The target is a 4'-phosphopantetheinyl transferase family protein from Bacillales.

Target sequence: MNPGWPMNIGAIRLPSPLSDSDFQQAYARADLSRQRKIDAYLHRKDKERSLVGDMLVRLMLFRHFGYVSLKVPFTADRFGKPHLEGQSGMHFNISHAGDWIVCAVDSSPVGIDVELIRTIDMAVTNHYFSDAEQERLNAVPPENKLSYFFDLWTLKESYVKAIGKGLSEPLRLFTIDLSVHEIKLISTKKKDTAWKFRQYEIDRAYKLSICAAKDSFPYQVTEVVWDQLLSFYMKER

Starting minibinder: MEEFTEEEKKVFERLAEINGIKLDPLTDEELEDLLNELGPRKDMLKFPKEKQKEVFELLVKLYELQQERRKKEEEK

Here is the predicted structure of the unmutated complex.
Amino acid sequence: MNPGWPMNIGAIRLPSPLSDSDFQQAYARADLSRQRKIDAYLHRKDKERSLVGDMLVRLMLFRHFGYVSLKVPFTADRFGKPHLEGQSGMHFNISHAGDWIVCAVDSSPVGIDVELIRTIDMAVTNHYFSDAEQERLNAVPPENKLSYFFDLWTLKESYVKAIGKGLSEPLRLFTIDLSVHEIKLISTKKKDTAWKFRQYEIDRAYKLSICAAKDSFPYQVTEVVWDQLLSFYMKER
Amino acid sequence: MEEFTEEEKKVFERLAEINGIKLDPLTDEELEDLLNELGPRKDMLKFPKEKQKEVFELLVKLYELQQERRKKEEEK
């Protein structure tokens, strides 16, 4: 039992491609709901991410809480946020980008988001960044704009995932202030927020942000390797 | 009951299509769960402007529909 321990954050760089043997072995262990979700993807890469994501969440829940059945399906709550069926108090969130899949687990609500830094059309900020955020981004030197964009994007996504009010929750209606020592949320709904933020660097080509209800951030992200994950998944009941 | 309206289902179906997800045989709850897990805005940054605009409009519409439904549930 691990009440009061810092949250656990795990990351795996997806081996590419998974052998057909490894994929089929792990797929066969997945619960029926996960198999249905995997089957729904058109593309093999997405199927692999869905399977490996399930495996990673279950490993991280096991490491943090000491026990998680592989056969208990994930189900959506009232707002569509996934949780383990019948398991209150076990919070997790997952994200993937490029070759990385990341997962955070905690005894309180948590959101995690990872993104590959890439050239993008900055017009997208009109839809998703508040006016204050756009002004700050516009003031950033050109060579730093992409990095700043993805800092902000991942922080905003991590918050929306942490509050768990649905995939449609507007990003533009709140402001994340990066201009101070501590990352701060400014919300149109309420000035007061207990939400805490932290960023980690798992790969210099990516941004990784976490939003949590408590300030329980670990020193570092735990890197999980494929052989460990597969071994765990094949041995658990 | 927390069943999706026909308008909400249409939005979820289009988001699923954009994200390379087949609807059959997923239940509404499984589809919503999968879209939340995937993060429908995540791959949007790679899309042409018109598809980015479509995703944004779908999310705005979904938010409005869900707020209306939840408000009615609270007014009981």

The structures here are modeled, so every effect on binding is a prediction, not a measurement.

The first variant makes L34->Q in binder helix 2, where the leucine lies against target K37 and Y41. The mutation is predicted to strengthen binding, and it becomes the baseline. Glutamine keeps both contacts and adds a hydrogen bond to the K37 backbone, which probably explains the gain. Binder K42 also picks up a bond to the backbone of target H96.

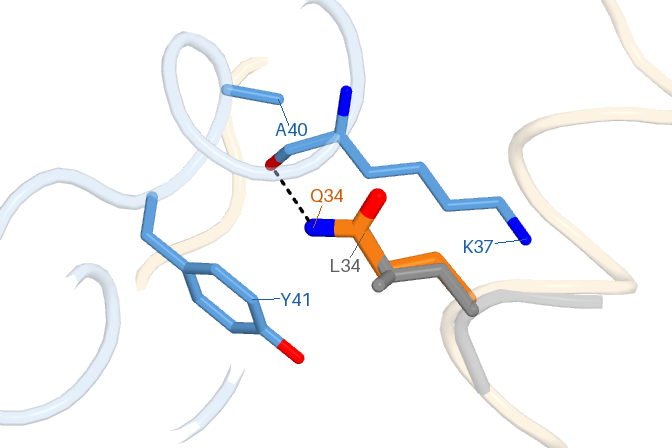
L34->Q beside target K37, A40 and Y41, with the old side chain gray, the new one orange and target residues blue. Throughout, dashed lines are the polar contacts of just the one model drawn; the discussion ignores those that don't recur across predictions.

Next come E32->S, Q34->D and L59->V. Binder E32 touches target G80, Q34 holds K37 and Y41, and L59, in helix 4, rests on L167. The variant ranks far worse, and no reliable binding pose emerges. All three side chains get shorter and may fall short of their partners, but the blame cannot be divided.

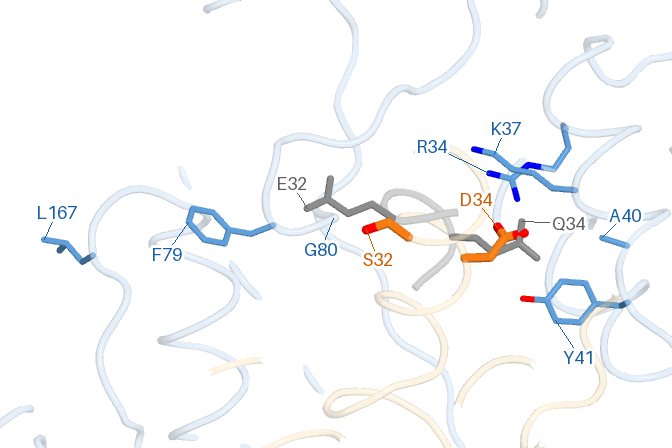
Q34->D and E32->S, with target K37, Y41, G80 and L167.

L45->V changes a helix 3 leucine that sits among target V124, F149, F150 and W153. The result is a large predicted loss. Valine leaves that hydrophobic cluster and touches target I120 instead. Since both residues are nonpolar, reach and shape seem to matter here, and valine's lower helix propensity may add to the cost.

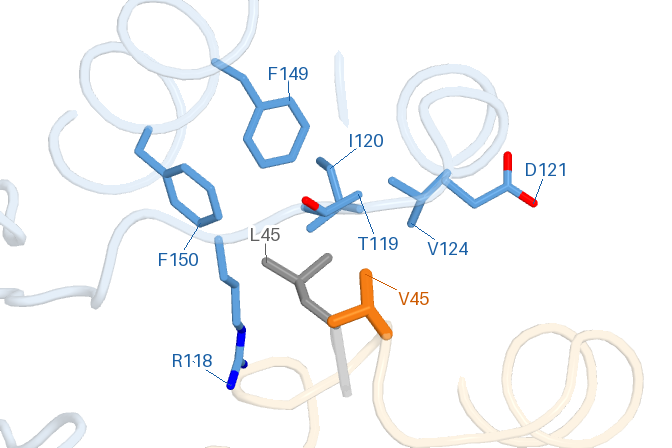
L45->V, with target I120, V124, F149 and F150.

Another variant combines Q34->F, R41->F and K49->E. Binder Q34 bonds to the target K37 backbone, while R41 lies against Y128, W153 and L171 and forms a salt bridge with E157. Binder K49 only grazes target D121 and A123. This combination is predicted to bind more weakly. The pose shifts, and although both phenylalanines find packing, the backbone bond and the E157 bridge are gone. Binder E49 also brings negative charge close to target D121. Any of these could contribute.

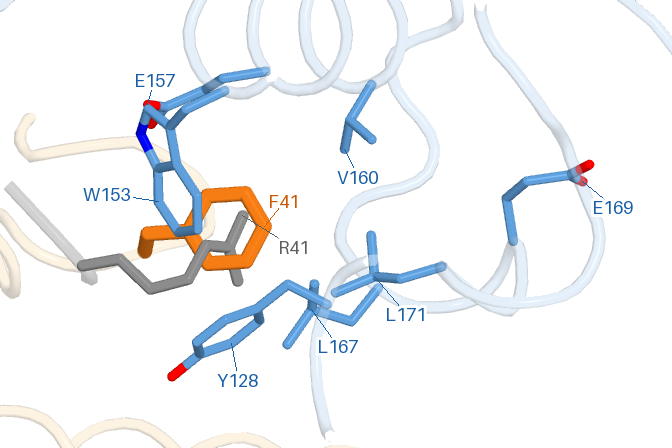
R41->F, with target Y128, W153, E157 and L171.

E30->K, E32->I, R41->E and L45->K are tried together. In the baseline, binder E30 pairs with target R36, E32 touches G80, R41 pairs with E157, and L45 fills the hydrophobic cluster. The set is expected to hurt badly, and the model cannot place the binder with confidence. Two charge reversals would turn salt bridges into repulsions, and lysine would put a charge among aromatic rings. These are plausible causes, none of them isolated.

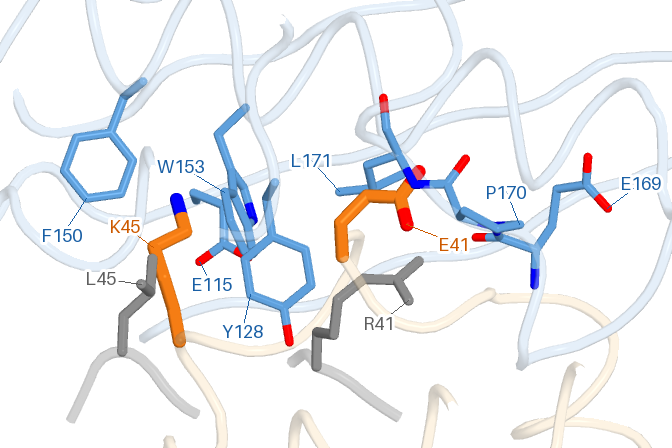
R41->E and L45->K laid onto the baseline pose, with target Y128, F150, W153 and L171.

The next set is E37->L, L45->G, Y63->G and R70->S. Binder E37 forms a salt bridge with target R34, and L45 occupies the cluster around F149. In helix 4, Y63 lies on target S168 and P170, and R70 on F79. This variant ranks much worse. In a shifted pose, binder L37 reaches target I94 and H96, but the glycines and the serine make only glancing contact. Stripping away so much packing is a likely cause, and glycine may also loosen the helices.

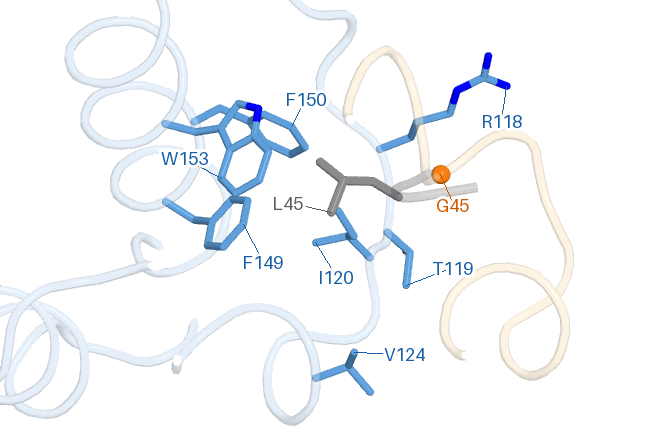
L45->G, with target V124, F149, F150 and W153.

F12->Y, L38->E and K46->R follow. Binder F12 brushes target L167, L38 brushes Y41 and H96, and K46 sits against the similarly charged R118. Predicted binding is about the same, so the baseline stays. Binder E38 gains a salt bridge to target R49 and hydrogen bonds to H96 and K161, while Y12 makes no lasting contact. However, binder R46 lies near another positive residue, target R49, and N36 loses hold of target L167. Gains and losses may cancel, so a better-connected side chain need not mean a better design.

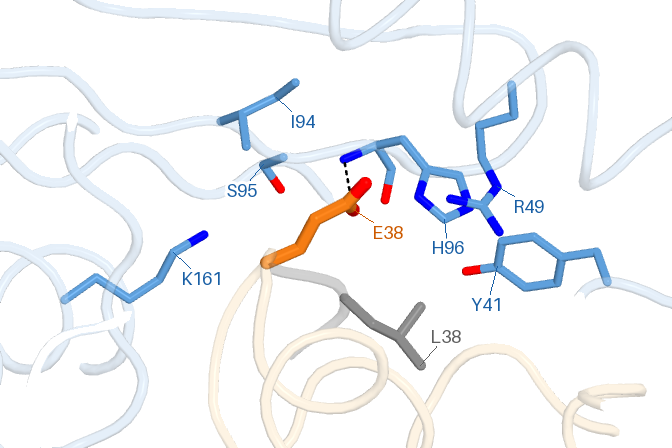
L38->E, with target R49, I94, S95, H96 and K161.

N36->Q lengthens a helix 2 residue that packs against target G80 and L167 and hydrogen-bonds to both backbones. It is predicted to weaken binding sharply. Glutamine keeps the packing, but trades those bonds for one to the backbone of target F79. Backbone partners have little freedom to adjust, so the extra methylene probably puts the amide out of register.

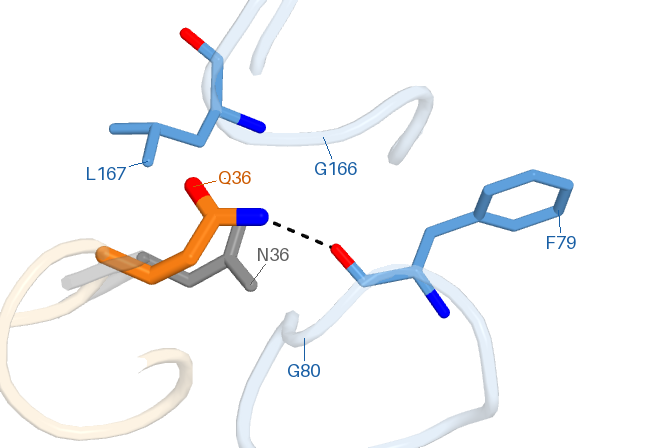
N36->Q, with target F79, G80, G166 and L167.

The following variant carries K46->D, F56->Y and Y63->H. Binder K46 faces the positive target R118, F56 lies on H127 and Y128, and Y63 covers S168 and P170. The outcome is a predicted gain, and all three mutations enter the baseline. Binder D46 now forms a salt bridge with target R118, Y56 keeps the same aromatic neighbors, and H63 stays on P170. Replacing repulsion with attraction is the most natural explanation, though D46 is not tested alone.

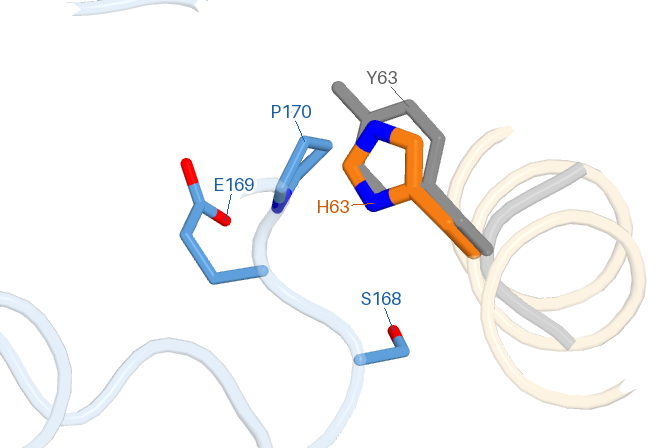
Y63->H, with target S168, E169 and P170.

Q66->S shortens a helix 4 side chain that hydrogen-bonds to target S168. It ranks worse. Serine is still polar but hardly reaches S168, and new contacts elsewhere, including a bond from the binder H63 backbone to that residue, apparently do not compensate.

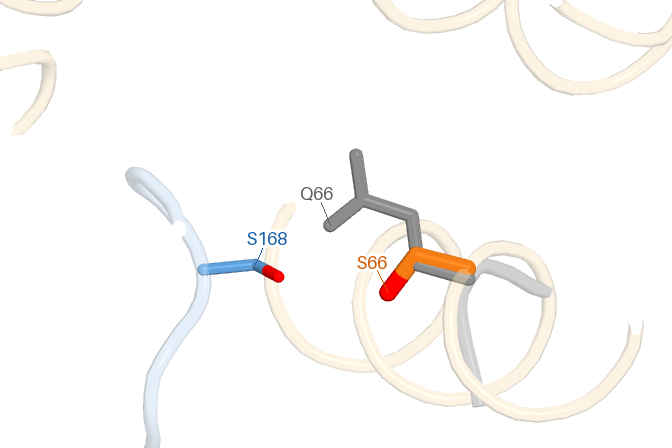
Q66->S beside target S168.

E30->Q, D33->S, L38->K and L62->D are then combined. Binder E30 and D33 form salt bridges with target R36 and K37, respectively, and D33 also touches A76. Binder L38 skims target Y41 and H96, and L62 packs against L167 and S168. The variant is predicted to bind more tightly and becomes the baseline with all four mutations.

Binder Q30 makes little contact, but S33 hydrogen-bonds to target K37, K38 lies on Y41 and pairs with the target's D46, and D62 bonds to S168. Binder E37 adds a salt bridge to target K37, and L35 meets L167, while N36 gives up its bond to the L167 backbone. The new contacts seem to outweigh the lost ones, although no single mutation can take the credit.

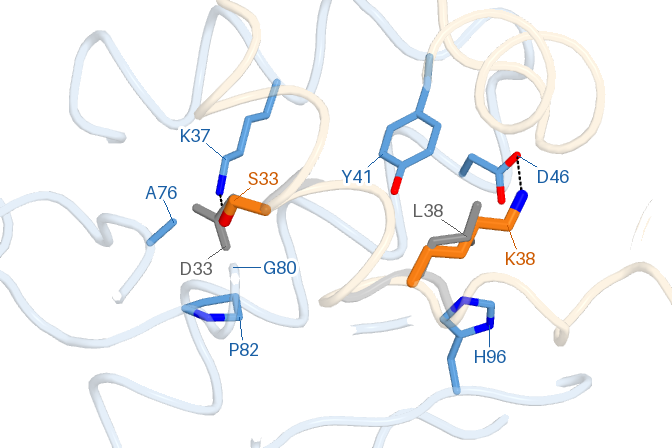
D33->S and L38->K, with target K37, Y41, D46 and A76.

The next variant makes K22->A, L26->I, Q30->G and E37->R. In the binder loop before helix 2, K22 bonds to the backbone of target D39 and A40, and L26 packs against R36, K37 and A40. Binder Q30 is only loosely engaged, whereas E37 pairs with target R34 and K37 and touches P82. A large loss is predicted, with no trustworthy pose. An arginine facing two positive residues is one suspect, but the changes to the loop could matter too.

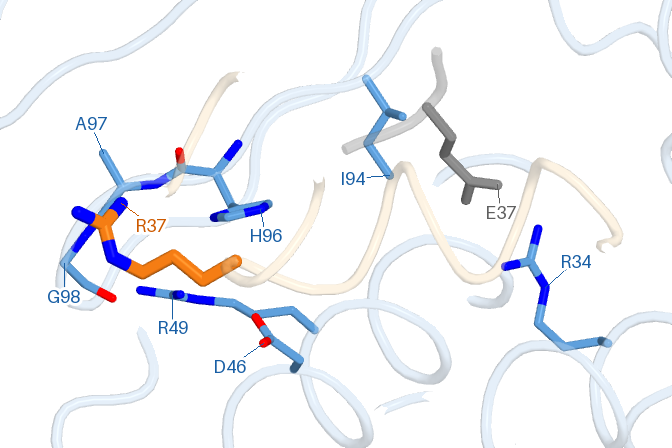
E37->R laid onto the baseline pose, with target R34, D46, R49 and H96.

M1->L, D46->M and V55->F come next. Binder M1 and V55 make faint contact with target R78 and Y128, respectively, and binder D46 pairs with R118. The variant ranks far worse and has no dependable pose. Methionine cannot keep the salt bridge, but earlier designs dock without it, so that loss may not be the whole explanation. The bulkier F55 could also disturb the binder's packing.

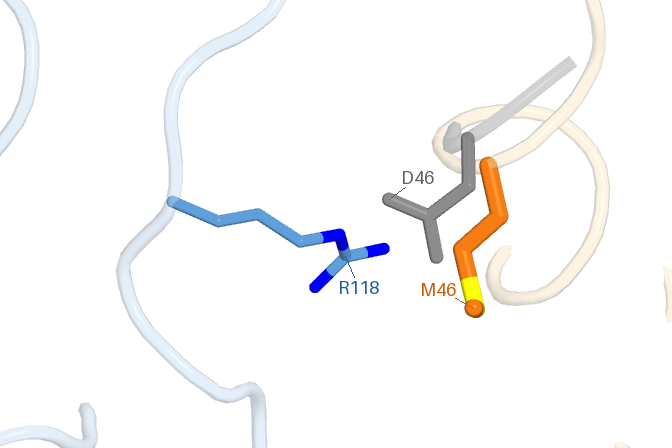
D46->M beside target R118.

E37->R is also tried alone, replacing the binder glutamate that bridges target R34 and K37. It is predicted to weaken binding severely, again leaving the pose uncertain. This mutation is therefore enough by itself to produce a loss like that of the earlier set containing it. The likely reason is that it removes the salt bridges and brings positive charge to an already positive patch.

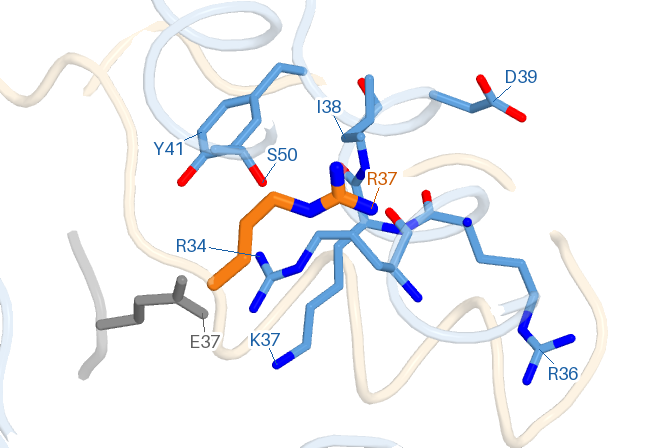
E37->R laid onto the baseline pose, with target R34, R36, K37 and Y41.

Another combination is E32->I, M44->Q and D62->L. Binder E32 touches target G80, M44 lies against V124, Y128 and W153, and D62 bonds to S168. The ranking is essentially unchanged, and the baseline is kept. Binder I32 and Q44 touch their neighbors only lightly, while L62 swaps the hydrogen bond for packing on target L167 and S168. Binder E2 also gains a salt bridge to target R78. These positions appear fairly tolerant, though opposing effects could be hidden.

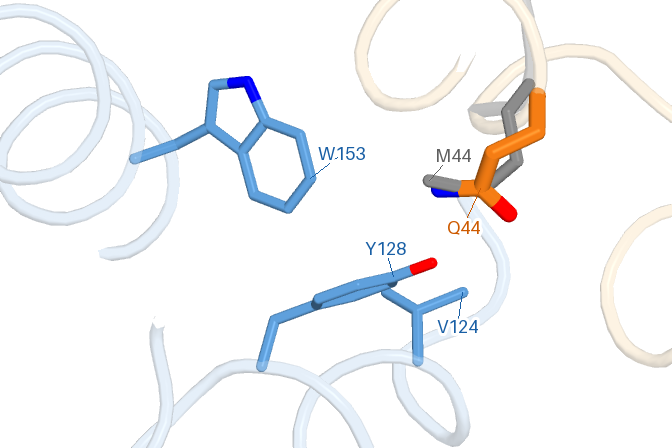
M44->Q, with target V124, Y128 and W153.

P25->V, Q34->R, K53->L and R70->K are made together. Binder P25 rests on target R36, Q34 holds K37 and Y41, and K53 has no stable target contact. Binder R70 lies on target F79 and bonds to the K165 backbone. The set is expected to hurt greatly, and no convincing pose is found. Arginine at binder position 34 might repel target K37, and losing the proline might relax the loop, but the cause remains unresolved.

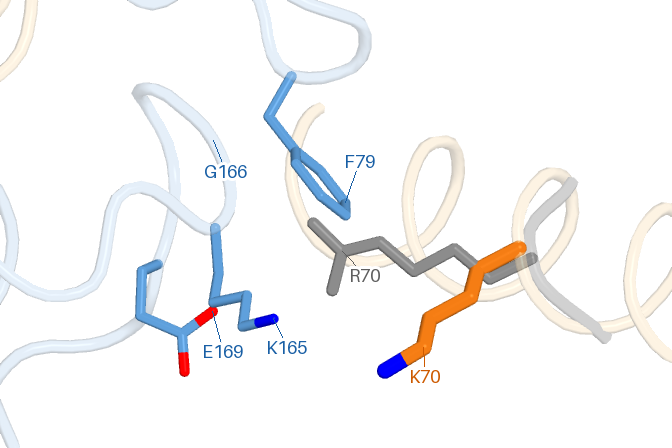
R70->K laid onto the baseline pose, with target F79, K165, G166 and E169.

The best design overall carries E30->Q, D33->S, L34->Q, L38->K, K46->D, F56->Y, L62->D and Y63->H. It ranks far better than the starting binder, and its interface is modeled with confidence.

Final sequence: MEEFTEEEKKVFERLAEINGIKLDPLTDEQLESQLNEKGPRKDMLDFPKEKQKEVYELLVKDHELQQERRKKEEEK

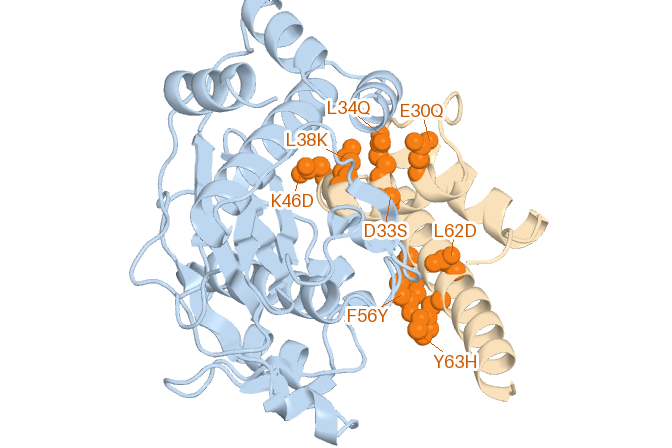
The final complex, with the target pale blue, the binder pale orange and side chains that differ from the start as orange spheres.

The predictions favor a hydrophobic anchor surrounded by polar residues of the right length and charge. The best evidence comes from single mutations. Binder position 45 prefers leucine to valine against target V124, F149, F150 and W153. Position 36 prefers asparagine to glutamine beside target G80, and position 37 prefers glutamate to arginine facing R34 and K37. Glutamine is favored at position 34, where it reaches the target K37 backbone, and beats serine at position 66 near S168, although that bond is not a steady feature of the final model.

Combined variants give weaker support for arginine at binder position 41 against target W153 and E157, aspartate at 46 facing R118, and lysine at 38 facing the target's D46. Binder K42, which pairs with target D113 and E115, and the backbone bonds from binder G20 and K22 to target L42 and A40 also carry the modeled interface, but their contributions are not isolated. Binder positions 32, 44 and 62 seem to leave more room for change. The predictions argue against shrinking or charging the leucine anchor, lengthening binder N36, and placing positive side chains opposite target R34, K37 or R118.